# Tuning a minibinder against a bacterial Ig-like domain

Our starting design is a 65-residue minibinder that lies strand to strand against its target, a bacterial Ig-like domain-containing protein from Bacillota. Every structure and binding change described here comes from computation, with nothing measured at the bench.

Target sequence: MDTDTAQLSVNGVTVTPQESNYPPNTKRIVFKWKNDTNKQLLCEQSFGIQKKINGKWEDVYPDVAVGFSQEQIILDAHTQITHIYEISKYTNEIPIGQYRVISPVLVPVKKNTYDSQILSGEFPID

Starting binder: LADIDDPDGLYTVRLLIPDRFLVDAEPPRVERREEAEEARERLARIVEEDPALAGYRAIIVRKRQ

The two are predicted to dock like this:
Amino acid sequence: MDTDTAQLSVNGVTVTPQESNYPPNTKRIVFKWKNDTNKQLLCEQSFGIQKKINGKWEDVYPDVAVGFSQEQIILDAHTQITHIYEISKYTNEIPIGQYRVISPVLVPVKKNTYDSQILSGEFPID
Amino acid sequence: LADIDDPDGLYTVRLLIPDRFLVDAEPPRVERREEAEEARERLARIVEEDPALAGYRAIIVRKRQ
């Protein structure tokens, strides 16, 4: 997943880390996903990581064999869930910087039709 | 929501297993809206006729561009 947009978001959905900062080489980060929309969202468990470098988001390539469950995460309308990103399943090294996790989400737009969008949540390593 | 009917939009058809899995219904193929609707309808009939696929749904997903 290769994006350089400054901001990825889904209107009415917030993705925030449980802690305000994390040390280098942190292994897991807990996020809160809050769905303030009237729609049931289908979220993937797979994720990518990006690092902010010179004002742009650049992909952090995985350095371990990555295997994610293909099971969808259901985020019901007007609910909030906790989701854990196991950073160590993606990379063993995460140095100081500003990062975000990114995950595909399907947003229903009419019967049998979904729009593919990206959820993202920022977290600092410092 | 006029962007879902965008004539320049690109779409794919996927098979949704209720509440658990999303799998590609075909090899990676990107279609215009009308072609995707026809493909979804064909897949939906296959799903309806096969008891092994009970509970599956054929859906259309608009690709990011």

In the binder's second strand, Ile60 and Arg62 make backbone hydrogen bonds along target Asn112, Tyr114 and Ser116. Binder Ile59 rests against target Asn112 and Tyr114, and binder Val61 against target Leu106. The binder loop running through Arg20, Phe21 and Leu22 meets the region around target Gln72, while binder Asp5 forms a salt bridge with target Lys110.

Each round applies substitutions to the best binder so far, the incumbent, and compares the two.

## Round 1: Arg20 to Asn

Q: What does asparagine in place of Arg20 do?

A: It ranks about level, so the incumbent stays. Position 20 keeps its backbone hydrogen bond to target Gln72, and asparagine adds contact with target Ile74. A bond between backbones needs no particular side chain, which may be why arginine is dispensable.

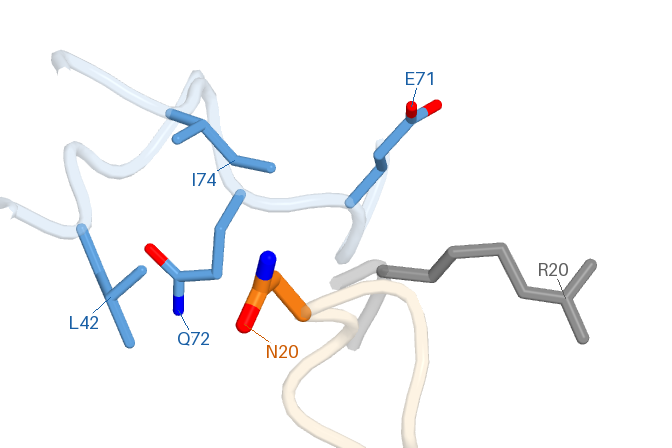
Asn20 (orange) replaces binder Arg20 (gray) near target Leu42, Glu71, Gln72 and Ile74 (blue). In every panel, a dashed line is a polar contact in that particular model; the text follows the consensus of the predictions, so the two can differ.

## Round 2: Asp19 to Leu, Arg20 to Phe

Q: How about leucine in place of Asp19 and phenylalanine in place of Arg20?

A: The pair is predicted to impair binding and is dropped. Asp19 only grazes target Ile74 in the incumbent, while Arg20 bonds to target Gln72. The variant cannot be placed reliably. Adjacent hydrophobic residues may unsettle this loop, but neither can be blamed individually.

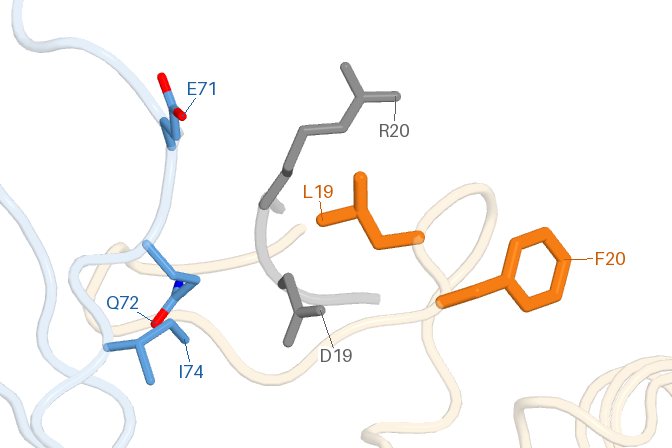
Leu19 and Phe20, laid onto the earlier pose, near target Glu71, Gln72 and Ile74.

## Round 3: Arg40 to Thr

Q: What happens with threonine in place of Arg40?

A: It ranks worse and is set aside. Arg40 reaches from the binder's helix to target Asn112, and with threonine the docking becomes uncertain. Threonine is much shorter and less suited to helices, and either property could matter.

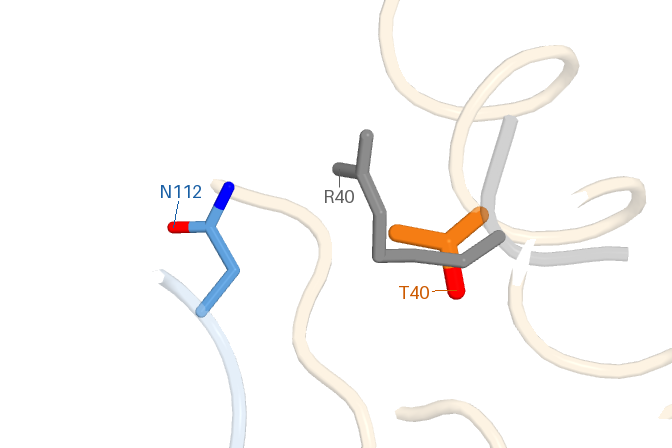
The Arg40 to Thr substitution beside target Asn112.

## Round 4: Arg62 to Lys

Q: How does lysine in place of Arg62 fare?

A: Predicted binding hardly moves, and the incumbent stands. Lysine preserves the backbone bonds to target Tyr114 and Ser116 but gives up contact with target Asp115. Elsewhere, binder Ile4 leaves target Val109 and binder Asp5 loses its salt bridge. The strand pairing seems to matter more than these contacts.

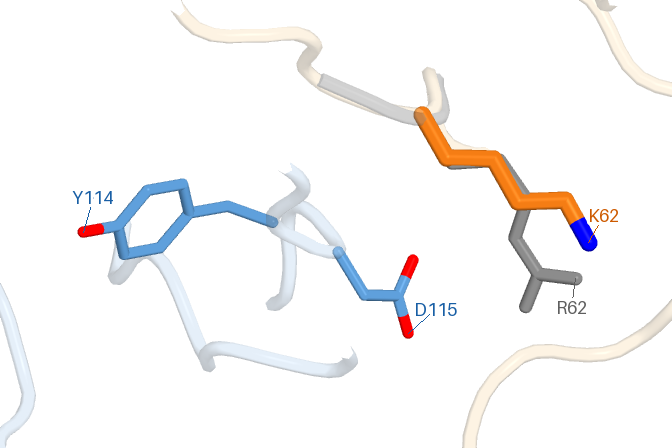
The Arg62 to Lys substitution beside target Tyr114 and Asp115.

## Round 5: Ala2 to Pro, Leu22 to Ile, Glu31 to Tyr, Arg57 to Lys

Q: What comes of proline in place of Ala2, isoleucine in place of Leu22, tyrosine in place of Glu31 and lysine in place of Arg57?

A: Together they are predicted to improve binding, and all four enter the incumbent. Ile22 stays against target Gln72 and trades target Leu106 for Leu42, another hydrophobic partner. Lys57 merely brushes target Asn112, where arginine makes a hydrogen bond. Positions 2 and 31 have no lasting target contact either way. These contacts do not reveal which substitution helps.

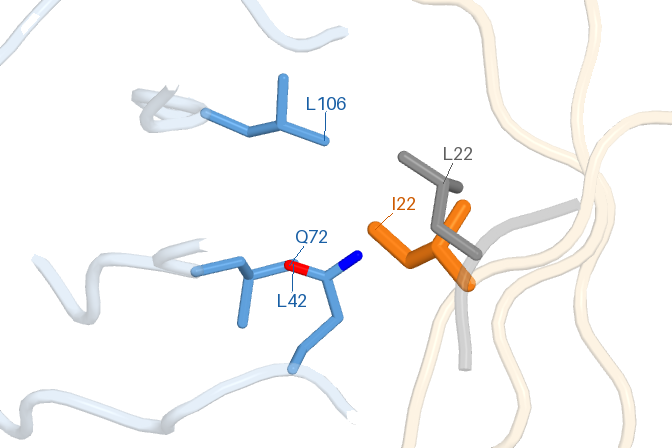
The Leu22 to Ile substitution among target Leu42, Gln72 and Leu106.

## Round 6: Arg64 to Met

Q: Does methionine in place of Arg64 make a difference?

A: The ranking is essentially unchanged, so arginine stays. Methionine keeps contact with target Gln117 and Ile118 but loses Ser116, and binder Ile22 slips off target Leu42. Both side chains are long and flexible, suggesting that reach counts for more than charge in this loop position.

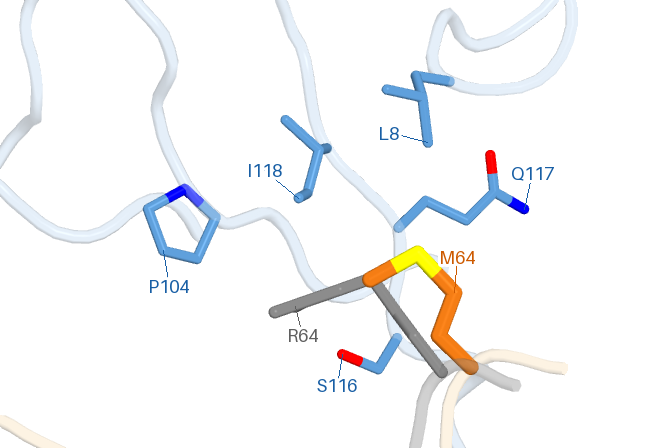
The Arg64 to Met substitution near target Leu8, Pro104, Ser116, Gln117 and Ile118.

## Round 7: Leu16 to Asp, Phe21 to Tyr, Arg64 to Thr, Gln65 to Tyr

Q: What about aspartate in place of Leu16, tyrosine in place of Phe21, threonine in place of Arg64 and tyrosine in place of Gln65?

A: This variant is predicted to bind worse and is not kept. Asp16 exchanges leucine's light contact with target Leu42 and Tyr114 for a hydrogen bond to Gln72. Tyr21 moves from target Glu71 to Glu44, Gln70 and Gln72, bonding to the Gln70 backbone. Thr64 leaves target Gln117 and Ile118, touching Asp115 and bonding to the Ser116 backbone, while Tyr65 takes up Ile118.

Meanwhile, binder Ile22 loses target Gln72 and binder Arg62 loses target Asp115. A charge near a hydrophobic patch may cost more than the new hydrogen bonds return, though the substitutions cannot be separated.

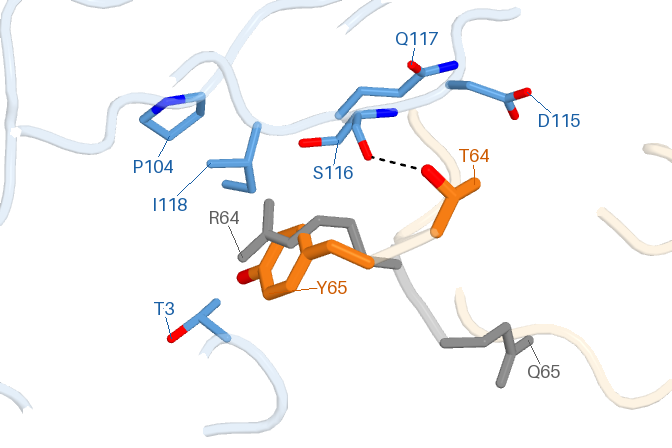
The Arg64 to Thr and Gln65 to Tyr substitutions near target Thr3, Pro104 and Asp115 through Ile118.

## Round 8: Leu16 to Met

Q: Where does methionine in place of Leu16 rank?

A: It roughly ties with the incumbent, which remains. Leucine, on the binder's first strand, skims target Leu42 and Tyr114. Methionine settles against Tyr114, while binder Ile22 loses target Leu42. Either hydrophobic side chain appears acceptable.

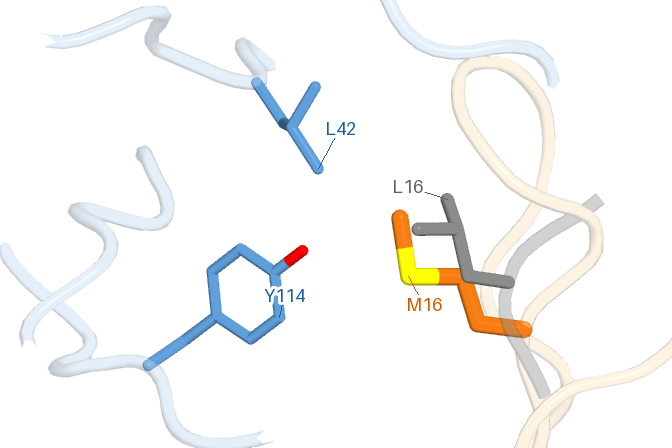
The Leu16 to Met substitution beside target Leu42 and Tyr114.

## Round 9: Ile59 to Tyr

Q: What is the effect of tyrosine in place of Ile59?

A: Predicted binding is greatly impaired, and isoleucine stays. Ile59 nestles against target Asn112 and Tyr114, whereas the tyrosine variant finds no dependable position. Its large ring probably crowds a space beside the paired strands.

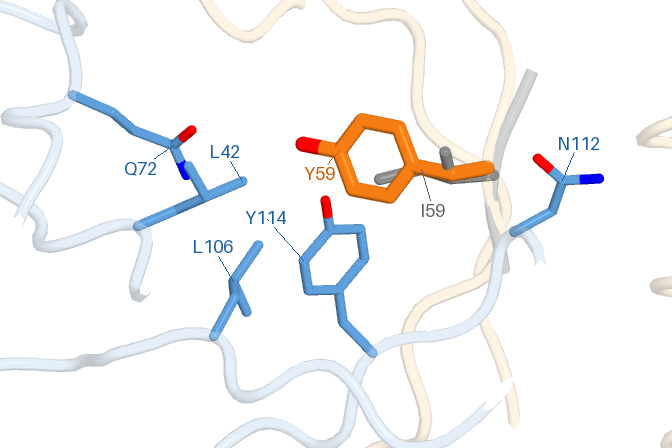
The Ile59 to Tyr substitution near target Leu42, Gln72, Leu106, Asn112 and Tyr114.

## Round 10: Arg20 to Asn, Arg33 to Leu

Q: How does asparagine in place of Arg20 do alongside leucine in place of Arg33?

A: The combination ranks better and becomes the incumbent. Asn20 again keeps the backbone bond to target Gln72 and adds Ile74, though binder Ile22 loses target Leu42. Leu33 has no persistent target contact, but it removes a positive charge from the helix near target Lys110, which now forms a salt bridge with binder Glu37.

Since Asn20 alone is neutral in round 1, relief of charge repulsion is a plausible explanation. However, the background has changed and Leu33 is not tested alone.

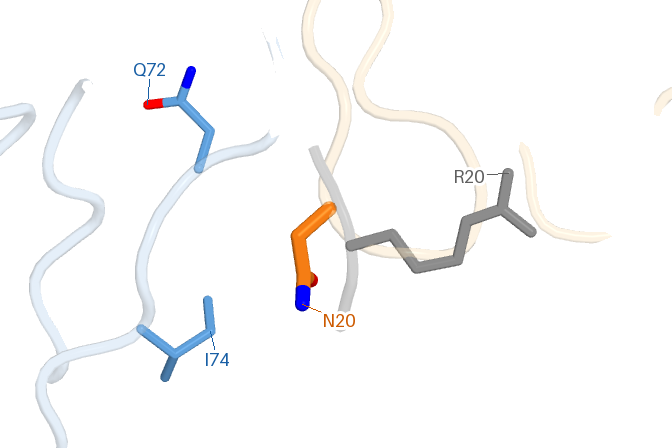
The Arg20 to Asn substitution beside target Gln72 and Ile74.

## Round 11: Val61 to Ser

Q: What follows from serine in place of Val61?

A: The design is predicted to bind far worse and is discarded. Val61 meets target Leu106, and with serine the binding arrangement is no longer well defined. Small, polar serine likely sacrifices both that hydrophobic contact and valine's preference for strands.

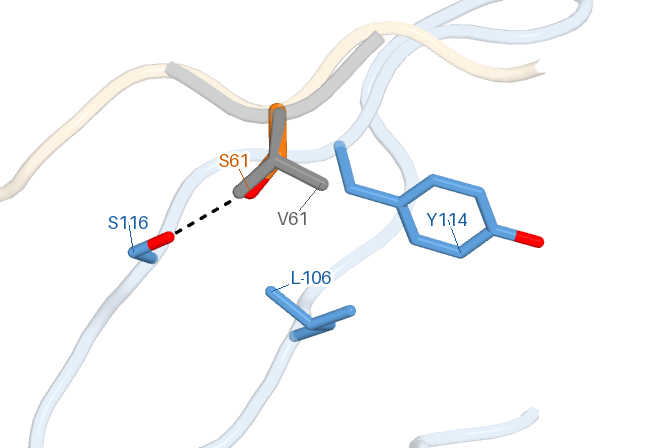
The Val61 to Ser substitution near target Leu106, Tyr114 and Ser116.

## Round 12: Ile17 to Asp

Q: How does the binder respond to aspartate in place of Ile17?

A: Binding is predicted to improve, so Asp17 is carried forward. Neither side chain stays in touch with the target, yet the binder repositions. Its Leu16 now sits against target Leu42 and Tyr114, and its Ile4 gains target Thr113. Binder Asn20 lets go of target Gln72 and Ile74, and binder Phe21 leaves target Gln70. The effect looks indirect, perhaps acting through the loop's shape.

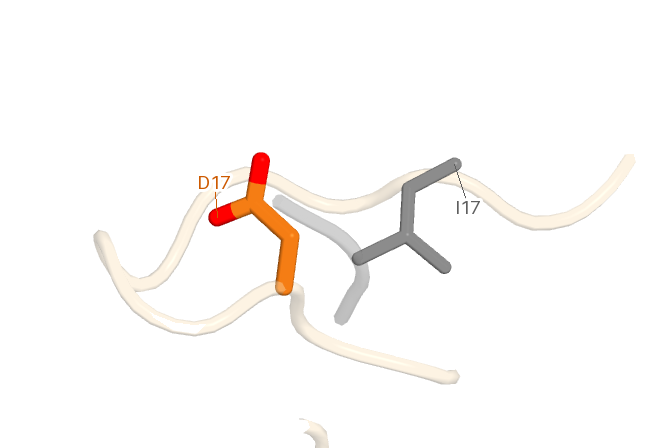
The Ile17 to Asp substitution, with no target residue close enough to draw.

## Round 13: Leu16 to Arg, Ile22 to Leu, Glu26 to Met, Arg62 to Phe

Q: What results from arginine in place of Leu16, leucine in place of Ile22, methionine in place of Glu26 and phenylalanine in place of Arg62?

A: The set ranks far worse, leaving the incumbent intact. There, Leu16 covers target Leu42 and Tyr114, Ile22 holds Gln72, Glu26 skims Gln70, and Arg62 pairs with the target's strand. The variant has no trustworthy placement. Charge at position 16 is a suspect, as in round 7, but any of these substitutions could contribute.

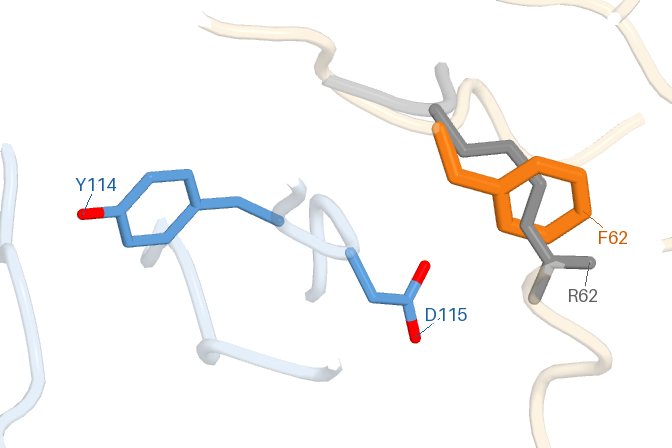
The Arg62 to Phe substitution beside target Tyr114 and Asp115.

## Round 14: Asp5 to Tyr, Phe21 to Trp

Q: How do tyrosine in place of Asp5 and tryptophan in place of Phe21 perform?

A: They are predicted to impair binding, and neither is adopted. Tyr5 reduces the salt bridge with target Lys110 to a hydrogen bond. Trp21 keeps target Gln72 but trades Ile74 for Glu71, and binder Arg40 loses target Asn112. Poorer charge pairing and the lost hydrophobic partner are both possible causes.

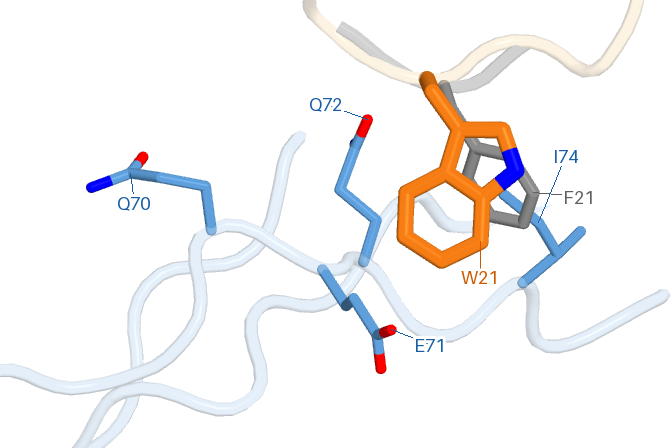
The Phe21 to Trp substitution near target Gln70, Glu71, Gln72 and Ile74.

## Round 15: Ile4 to His, Arg64 to Tyr

Q: What do histidine in place of Ile4 and tyrosine in place of Arg64 bring?

A: Predicted binding stays about the same, and so does the incumbent. Ile4 lies against target Val109, Lys110, Thr113 and Asp115, whereas histidine only brushes Lys110. Tyr64 keeps target Ile118 and adds Met1 and Gln117. Loss and gain may cancel, or both positions may simply be tolerant.

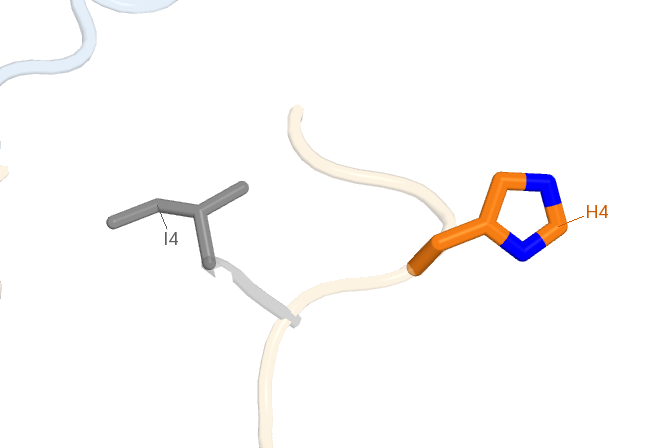
The Ile4 to His substitution, with the old binder laid onto the new pose and no target residue close enough to draw.

## Round 16: Asp24 to Leu, Ala58 to Arg

Q: What happens with leucine in place of Asp24 and arginine in place of Ala58?

A: The variant ranks far worse and is dropped. Asp24 has no regular target partner, Ala58 only grazes target Asn112, and the altered binder cannot be docked with confidence. Those sparse contacts do not explain the decline, although a bulky arginine might disturb the binder's second strand.

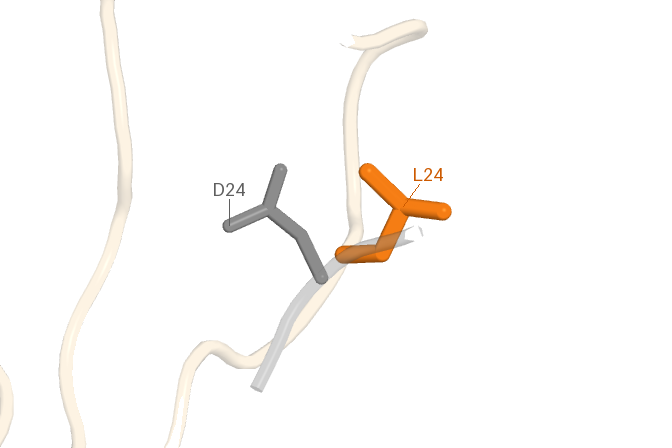
The Asp24 to Leu substitution, laid onto the earlier pose, with no target residue close enough to draw.

## The resulting design

The overall best is the round 12 design, which ranks far better than the start and has a confidently predicted interface. It carries Pro2, Asp17, Asn20, Ile22, Tyr31, Leu33 and Lys57.

Final binder: LPDIDDPDGLYTVRLLDPDNFIVDAEPPRVYRLEEAEEARERLARIVEEDPALAGYKAIIVRKRQ

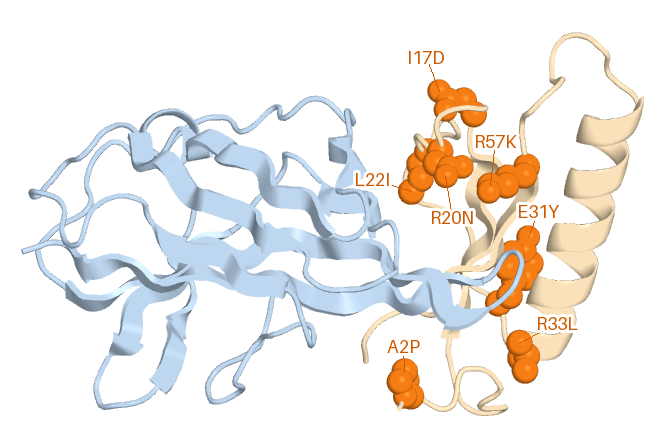
The final complex, with the target pale blue, the binder pale orange and side chains that differ from the start as orange spheres.

## What this target wants

The predictions favor a binder strand whose positions 60 and 62 pair with the backbone of target Asn112, Tyr114 and Ser116. Around that pairing they favor compact, branched hydrophobic side chains: Ile59 against target Asn112 and Tyr114, and Val61 against target Leu106. Binder position 16 suits leucine or methionine near target Leu42 and Tyr114, and binder Arg40 supplies a long reach to target Asn112.

In the binder's loop, the preferred arrangement has Phe21 and Ile22 around target Gln72, Asn20 bonded to target Gln40, and aspartate at 17, facing no target residue. Near target Lys110, an acidic partner such as binder Asp5 and no positive charge at 33 appear helpful, though neither is tested alone. Binder position 62 accepts lysine, and position 64 is fairly forgiving.

The clearest things to avoid are a large ring at binder position 59, a small polar residue at 61 and threonine at 40. Charge at 16, larger rings at 21 and bulk at 58 also rank worse, but only in combinations, so those warnings are less certain.